# Engineering a nanobody against a DUF317 domain-containing protein

The target is a DUF317 domain-containing protein from Pseudonocardiaceae.

Target sequence: MTGHSGDEAHEQVHRLIDRGWSFVGTPTQGLLLRCYDASDAVDTLEVPATGDCLAWRTHVDGTGERVTWRSRGSLDDCVRALLELPEPTEHGRSGSAPERPS

Starting nanobody, numbered sequentially along the chain: EVQLLESGGGEVQPGGSLRLSCAASGFTFPAPLMHWYRQAPGKQREWVSTINLAGSALYAESVKGRFTISRDNAKNTLYLQMSSLRAEDTAVYYCARLHPGEGFQWVWGQGTLVTVKP

Here is the predicted structure of the unmutated complex.
């Protein structure tokens, strides 16, 4: 067993990059995201320096941002969950403006 | 502590322009989505615009074509360029983000007042 879990982390991150995810990070921590159809939905993975990773999906509509799915765990758990998550359903082109909250 | 601070509000004539800014601090990661909301006197707070980390944006129909949202990720700063302002744009403008902390919580700024003289 290697002492270099970073190699596994790089492999997991590359699996997401191959699926069109972008890496955006600070010098100490990483953030990965995938945007669908001009911000209608966004998948995000936070990889902190310590502790659990957090993955989630949000949608943006006339009431703003809404979390529709989340998963917390190891990097491997979160990447596996994200890779198994179906892509958001496309609503078609007519839904360009969100409704206002009532 | 996690904070958002708006600035740039003021009085302006109809047809005028203003640029709002929102400085973000206390965050470990930049927000995947940042938002502008506004609240006019006697009305509920309403969504104005959203921008993602890649710079793609959505707008409420009432402001489309007149307002432009942008962000500078290196400075953790969100902007709203407002032009062709109308009396109905008078409101307190808030920047906001959904923070993934414990249980996903909205973080709001204090607001900055925009007054368009009738």

Every structure and every change in binding described here comes from computation rather than measurement.

## P30->W, S56->I and F104->Y

In the starting binder, P30 in CDR1 rests on target L31, S56 in CDR2 has no steady partner, and F104 in CDR3 lies against target L54, W56, V67 and R70. The variant with P30->W, S56->I and F104->Y is predicted to bind far less avidly than the start, which remains the working design. It cannot be placed reliably on the target. All three side chains grow, so crowding is plausible, but no single mutation can be blamed.

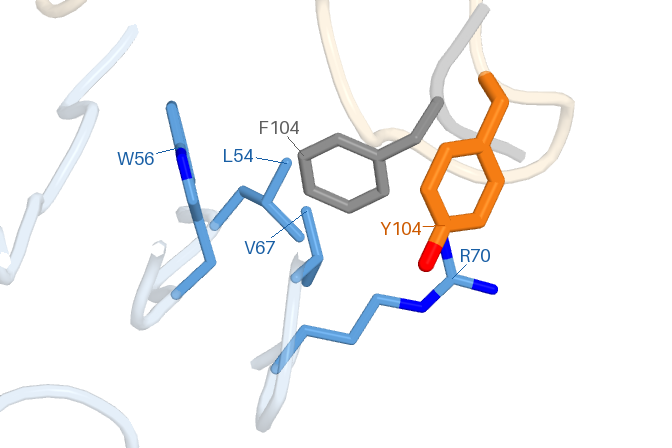
F104->Y beside target L54, W56, V67 and R70, with the old side chain gray, the new one orange and the target's residues blue. Each close-up shows one of several predicted models, with close polar atoms joined by dashes; the text counts only contacts that most of the models share.

## F29->S, H99->V and F104->W

Binder F29 touches target Q29, E46 and P48, H99 makes no lasting contact, and F104 covers the patch around target W56. With F29->S, H99->V and F104->W, predicted affinity falls sharply relative to the working design. No dependable binding geometry emerges. Removing a ring from CDR1 while enlarging one in CDR3 may disturb both loops' contacts at once.

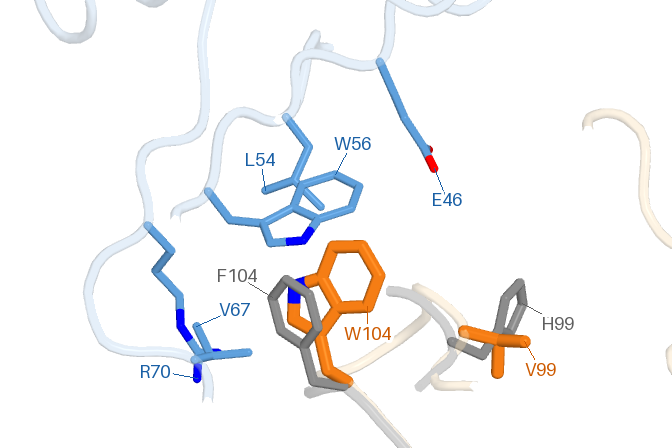
F104->W and H99->V, laid onto the earlier design's pose, near target E46, L54, W56, V67 and R70.

## P30->F, P32->Q and S56->H

Binder P30 meets target L31, P32 meets target T44 and W56, and S56 has no settled contact. Together, P30->F, P32->Q and S56->H give a worse binder in the prediction. The new contacts are uncertain. Proline restricts the backbone, so replacing both prolines may loosen CDR1 as well as change its surface.

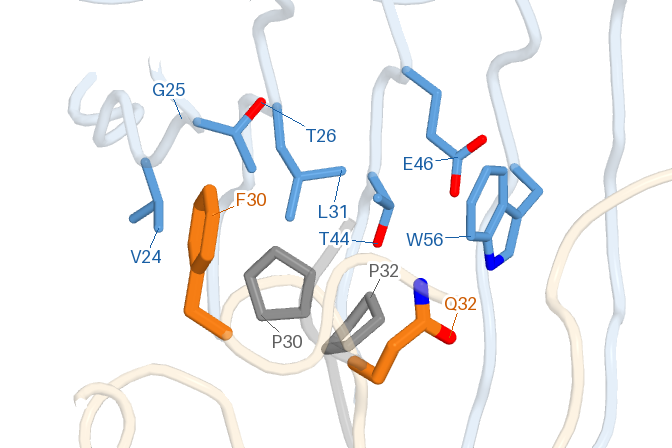
P32->Q and P30->F, laid onto the earlier design's pose, with target V24, L31, T44 and W56 among the surrounding residues.

## F29->V, N52->S and G103->Y

Binder F29 sits against target Q29, E46 and P48, while N52 only grazes target C35 and G103 only grazes target R70. If the binder receives F29->V, N52->S and G103->Y, it is expected to bind less strongly. Its position on the target is unresolved. Valine has less reach than phenylalanine, and tyrosine disfavors some backbone turns open to glycine, so either could contribute.

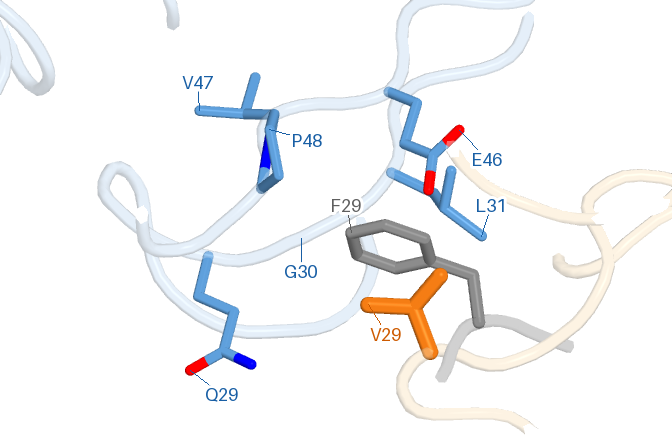
F29->V among target Q29, G30, L31, E46, V47 and P48.

## L98->S and P100->L

In the binder's CDR3, L98 contacts target E65 and V67, and P100 contacts target L54. The variant with L98->S and P100->L is predicted to bind much less avidly than the working design. The model offers no trustworthy complex. Serine gives up nonpolar surface and leucine lacks proline's backbone constraint, which together may unsettle the loop.

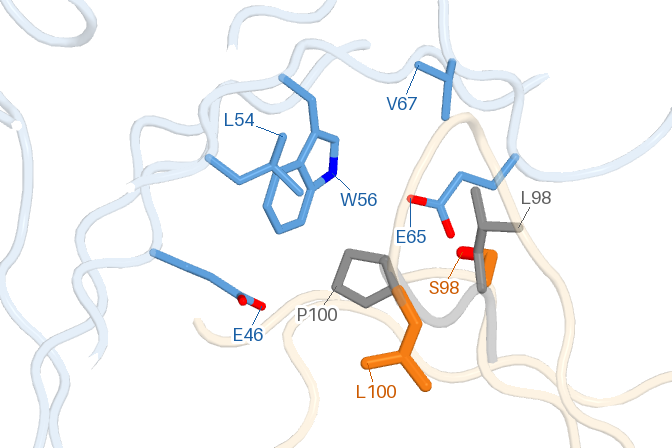
P100->L and L98->S, laid onto the earlier design's pose, near target E46, L54, W56, E65 and V67.

## L53->I and F104->W

Binder L53 lies on target V24 and L31, and F104 on target L54, W56, V67 and R70. With L53->I and F104->W, computed affinity decreases, and the variant has no well-defined placement. Both mutations preserve hydrophobic character, which suggests that shape matters too: isoleucine branches closer to the backbone, and tryptophan has a larger ring system.

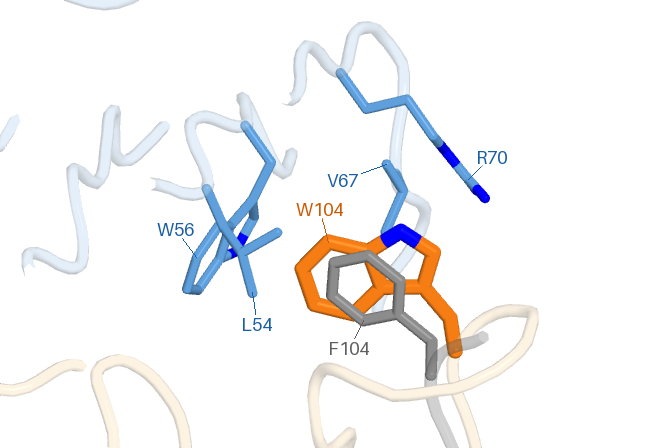
F104->W facing target L54, W56, V67 and R70.

## F29->Y, P30->A and L98->I

Binder F29 contacts target Q29, E46 and P48, P30 contacts target L31, and L98 contacts target E65 and V67. The prediction for F29->Y, P30->A and L98->I is a worse binder. Its contacts cannot be assigned with confidence. An added hydroxyl, a freer backbone and a shifted branch are modest changes, but each falls on an interface residue and might spoil a close fit.

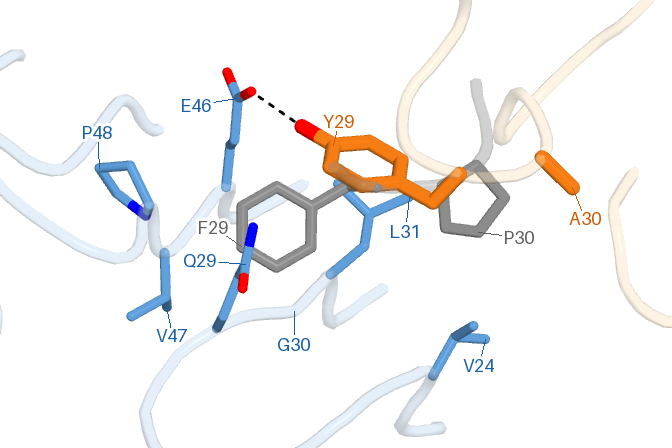
F29->Y and P30->A near target V24, Q29, L31, E46 and P48.

## F104->A

F104->A alone removes the binder ring that rests on target L54, W56, V67 and R70. So edited, the binder is expected to hold the target less strongly. No reliable arrangement is found, but this time the loss belongs to one mutation. A methyl group probably cannot cover the largely nonpolar patch that the ring occupies.

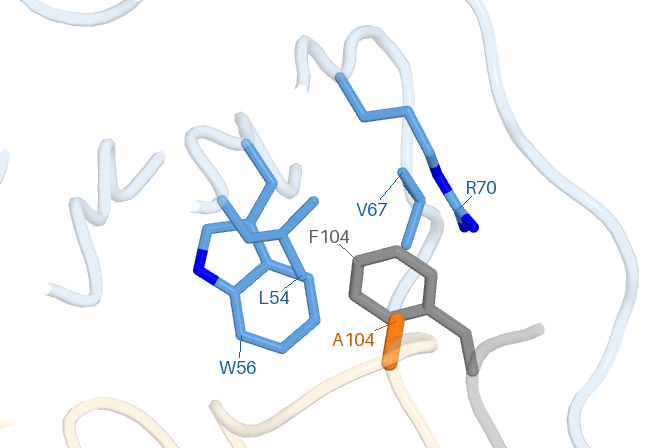
F104->A beside target L54, W56, V67 and R70.

## F104->W

F104->W alone enlarges the binder side chain at the same patch around target W56 and V67. This variant is predicted to bind less avidly than the working design, and its placement is again uncertain. Since both a smaller and a larger residue lose, the site appears to suit the size and shape of phenylalanine. Tryptophan may therefore also have hurt the earlier variants that contain it.

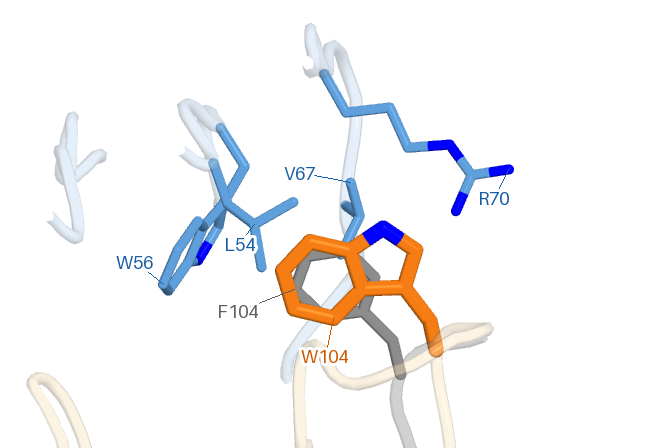
The single mutation F104->W with target L54, W56, V67 and R70.

## F29->G, N52->T and L98->F

Binder F29 leans on target Q29, E46 and P48, N52 brushes target C35, and L98 meets target E65 and V67. With F29->G, N52->T and L98->F, modelled affinity decreases, so the start is still the working design. The complex is too uncertain to inspect. Glycine removes the whole side chain and adds flexibility, a plausible cost, although the other mutations may share the blame.

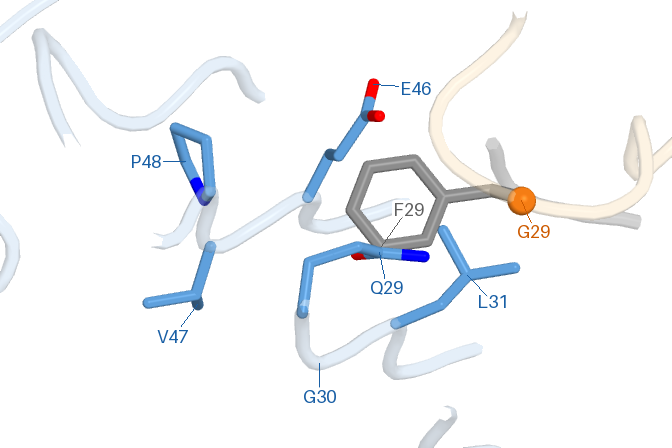
F29->G among target Q29, G30, L31, E46, V47 and P48.

## L33->V, N52->D and Q105->T

Binder L33 contacts target V42 and E65, N52 scarcely reaches target C35, and Q105 has no steady partner. L33->V, N52->D and Q105->T yield a much better predicted binder, and all three enter the working design.

Binder V33 keeps the old contacts and adds target V60, D52 settles against target C35, and T105 still makes no lasting contact. The shorter valine may let this face of the nanobody seat more closely, although the mutations' separate contributions are unknown.

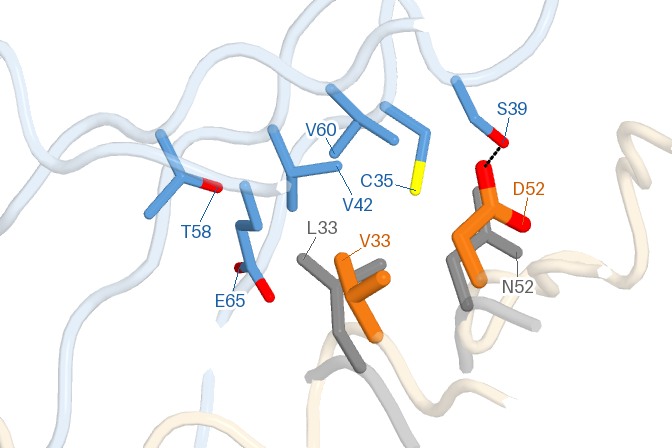
L33->V and N52->D with target C35, S39, V42, T58, V60 and E65.

## V33->H, A54->W and L98->W

In the new working design, V33 touches target V42, V60 and E65, A54 skims target C35, and L98 touches target E65. If given V33->H, A54->W and L98->W, the binder is expected to bind far less strongly, and the mutations are dropped.

Binder H33 keeps valine's partners and hydrogen bonds to target E65, W54 reaches target S22 and L33, and W98 adds target V67. However, the binder shifts: its P32 gains target L33 and W56, while T50 loses target V60 and D52 loses target C35. The added bulk probably makes local contacts at the expense of the overall fit.

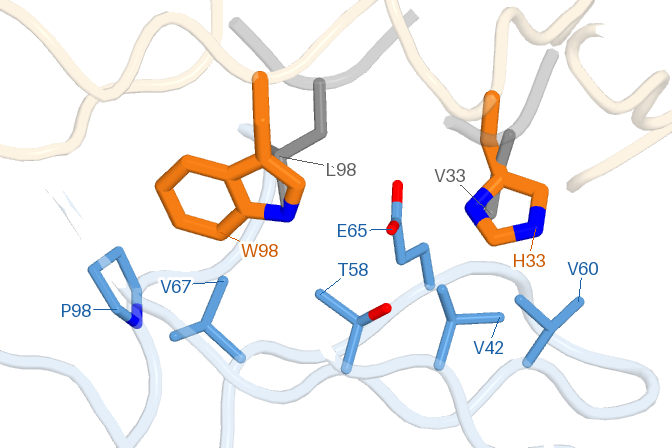
V33->H and L98->W near target V42, T58, V60, E65, V67 and P98.

## F29->E and D52->T

Binder F29 now nestles among target G30, L31, E46, V47 and P48, and D52 rests on target C35. The variant with F29->E and D52->T is predicted to bind far less avidly than the working design.

Binder E29 leaves the ring's site and hydrogen bonds to target T28, while T52 keeps target C35 and adds V42. The binder moves, separating its P30 from target L31, V33 from target E65 and W47 from target G62, although Y37 gains contacts. A carboxylate probably suits neither the nonpolar site nor the nearby negative charge of target E46, but its effect is not isolated.

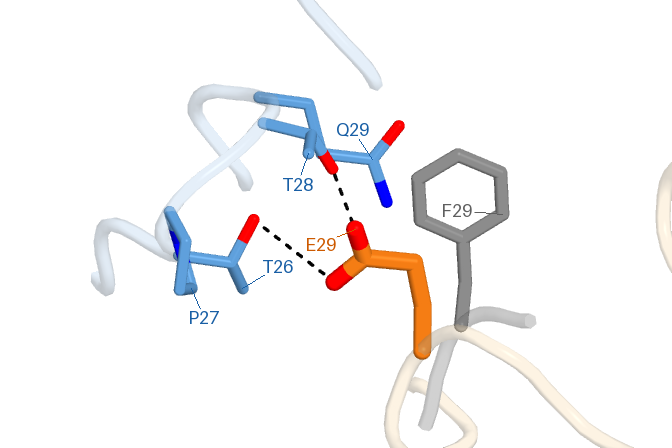
F29->E, with the old binder laid onto the new pose, beside target T26, P27, T28 and Q29.

## L53->I and P100->G

Binder L53 contacts target L33, and P100 lies on target L54 and W56. With L53->I and P100->G, predicted affinity decreases, and the working design is unchanged. Binder I53 still meets target L33, but G100 has no steady contact. A new hydrogen bond from the backbone of binder G101 to target R72 apparently fails to compensate. Losing proline's packing and rigidity is a likely cause, though isoleucine may contribute.

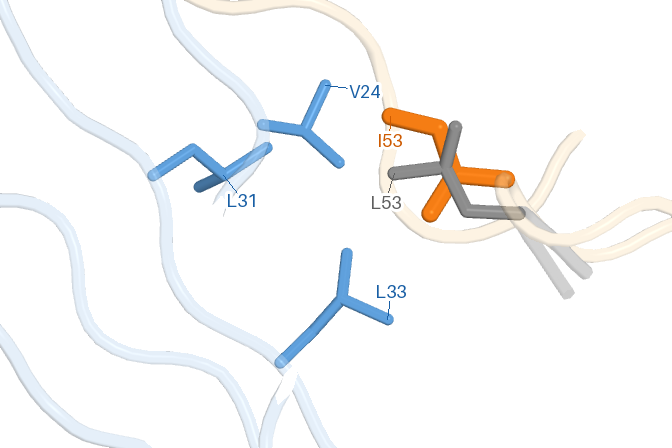
L53->I beside target V24, L31 and L33.

## A54->F and L58->K

In CDR2, binder A54 makes only glancing contact with target C35, as does L58 with target V60 and D61. A54->F and L58->K give a better binder by prediction, and both are carried forward.

Binder F54 spreads over target S22, V24 and L33, and K58 forms a salt bridge with target D40. Elsewhere, binder P32 gains target L33 and R45 hydrogen bonds to the backbone of target P98. A ring on a mostly nonpolar surface and a positive charge beside an acid are both sensible matches, and either could account for the gain.

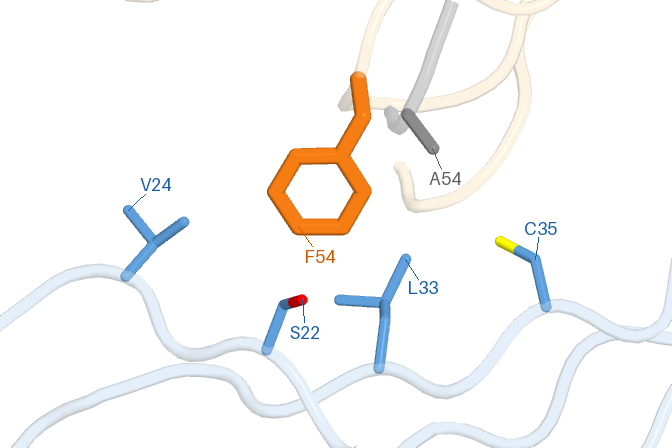
A54->F with target S22, V24, L33 and C35.

## L53->F

Binder L53, next to the newly installed F54, touches target L33. With L53->F alone, the binder is expected to bind more strongly, and this variant becomes the working design.

The ring keeps target L33 and extends to target V24. Hydrogen bonds from binder R45 and W108 to the backbone of target P98 and E99, respectively, disappear. Fuller coverage of the nonpolar patch seems to be worth more than those framework bonds.

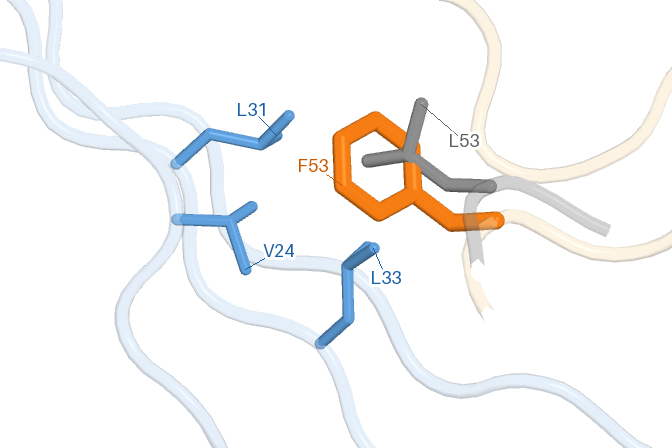
L53->F beside target V24, L31 and L33.

## V33->L, F53->L and W106->L

Binder V33 contacts target V42, V60 and E65, F53 covers target V24 and L33, and W106 lies against target E65. The variant with V33->L, F53->L and W106->L is predicted to bind less avidly than the working design and is set aside.

Binder L33 keeps valine's partners, but L53 loses target V24 and L106 hardly reaches target E65. Binder L98 gains target W56, while Y37 loses its hydrogen bond to the backbone of target T63 and D52 draws away from target C35 and D37. Undoing the favorable L53->F probably explains some of the decline, and the other mutations may add to it.

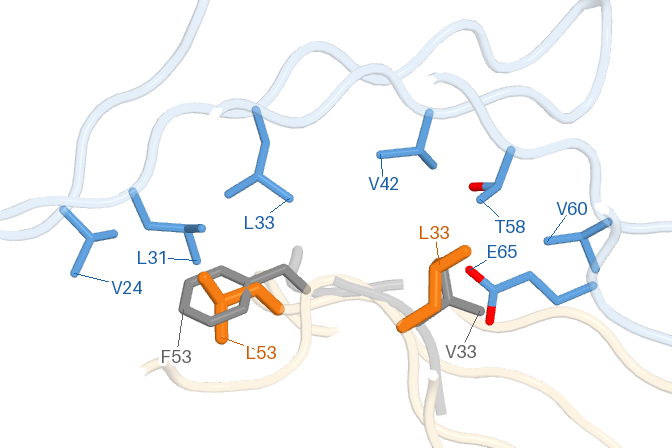
V33->L and F53->L with target V24, L31, L33, V42, V60 and E65.

## F29->Y and P30->Y

Binder F29 sits among target Q29, L31, E46, V47 and P48, and P30 touches target L31. With F29->Y and P30->Y, computed affinity decreases, so the working design stands.

Binder Y29 has no stable contact, Y30 lies on target V24, G25 and T26, and P32 loses target W56. The added hydroxyl may fit the phenylalanine site poorly, or replacing the proline may reshape the loop. This pair cannot distinguish the two explanations.

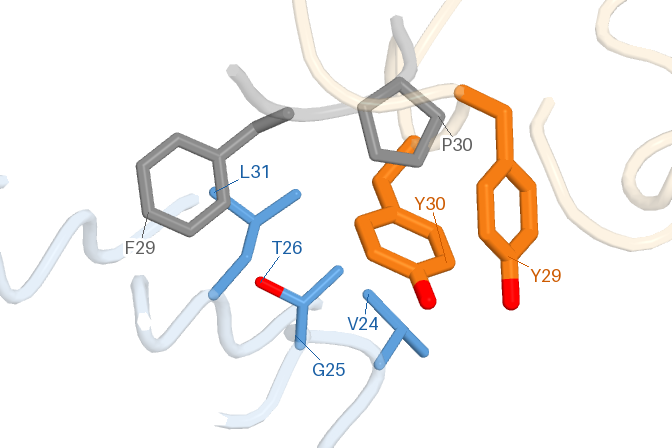
F29->Y and P30->Y, with the old binder laid onto the new pose, near target V24, G25, T26 and L31.

## The resulting design

The best design carries L33->V, N52->D, L53->F, A54->F, L58->K and Q105->T. It is predicted to bind far better than the start, and its interface is modelled with confidence.

Final sequence: EVQLLESGGGEVQPGGSLRLSCAASGFTFPAPVMHWYRQAPGKQREWVSTIDFFGSAKYAESVKGRFTISRDNAKNTLYLQMSSLRAEDTAVYYCARLHPGEGFTWVWGQGTLVTVKP

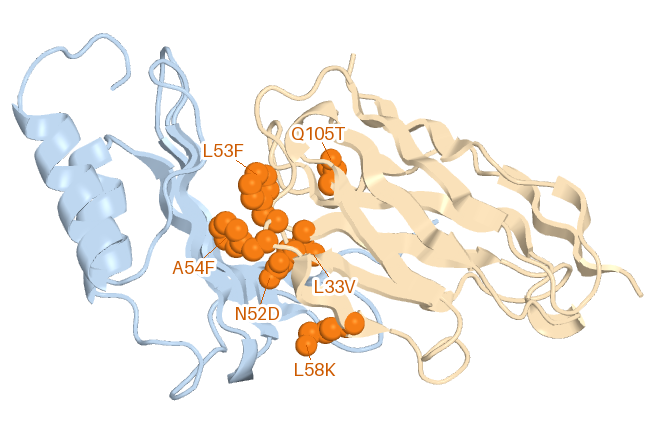
The whole final complex, with the target pale blue, the binder pale orange and the side chains that differ from the start as orange spheres.

## What this target wants from a binder

The predictions favor keeping the binder's original rings in CDR1 and CDR3. F29 fills the site around target L31, V47 and P48, with P30 and P32 packing nearby, while P100 and F104 cover the surface around target W56. The evidence is most direct at position 104, where alanine and tryptophan each lose to phenylalanine. The other positions change only in combination.

In CDR2, the predictions favor phenylalanine at binder positions 53 and 54, over target V24 and L33, and lysine at 58, opposite target D40. Only the benefit of F53 is isolated. A compact V33 against target V42 and V60 is favored in company with D52 and T105, although binder D52 lies near the like charge of target D37 and may not be ideal. The modelled interface also has binder H35, L98 and W106 around target E65, with hydrogen bonds from H35 to that acid, from Y37 to the backbone of target T63 and from S56 to target D37.

The predictions disfavor variants that shrink F29 or make it more polar, replace the interface prolines, or add bulk at binder positions 33, 54 and 98 together. New contacts appear to help most when they leave the existing fit in place.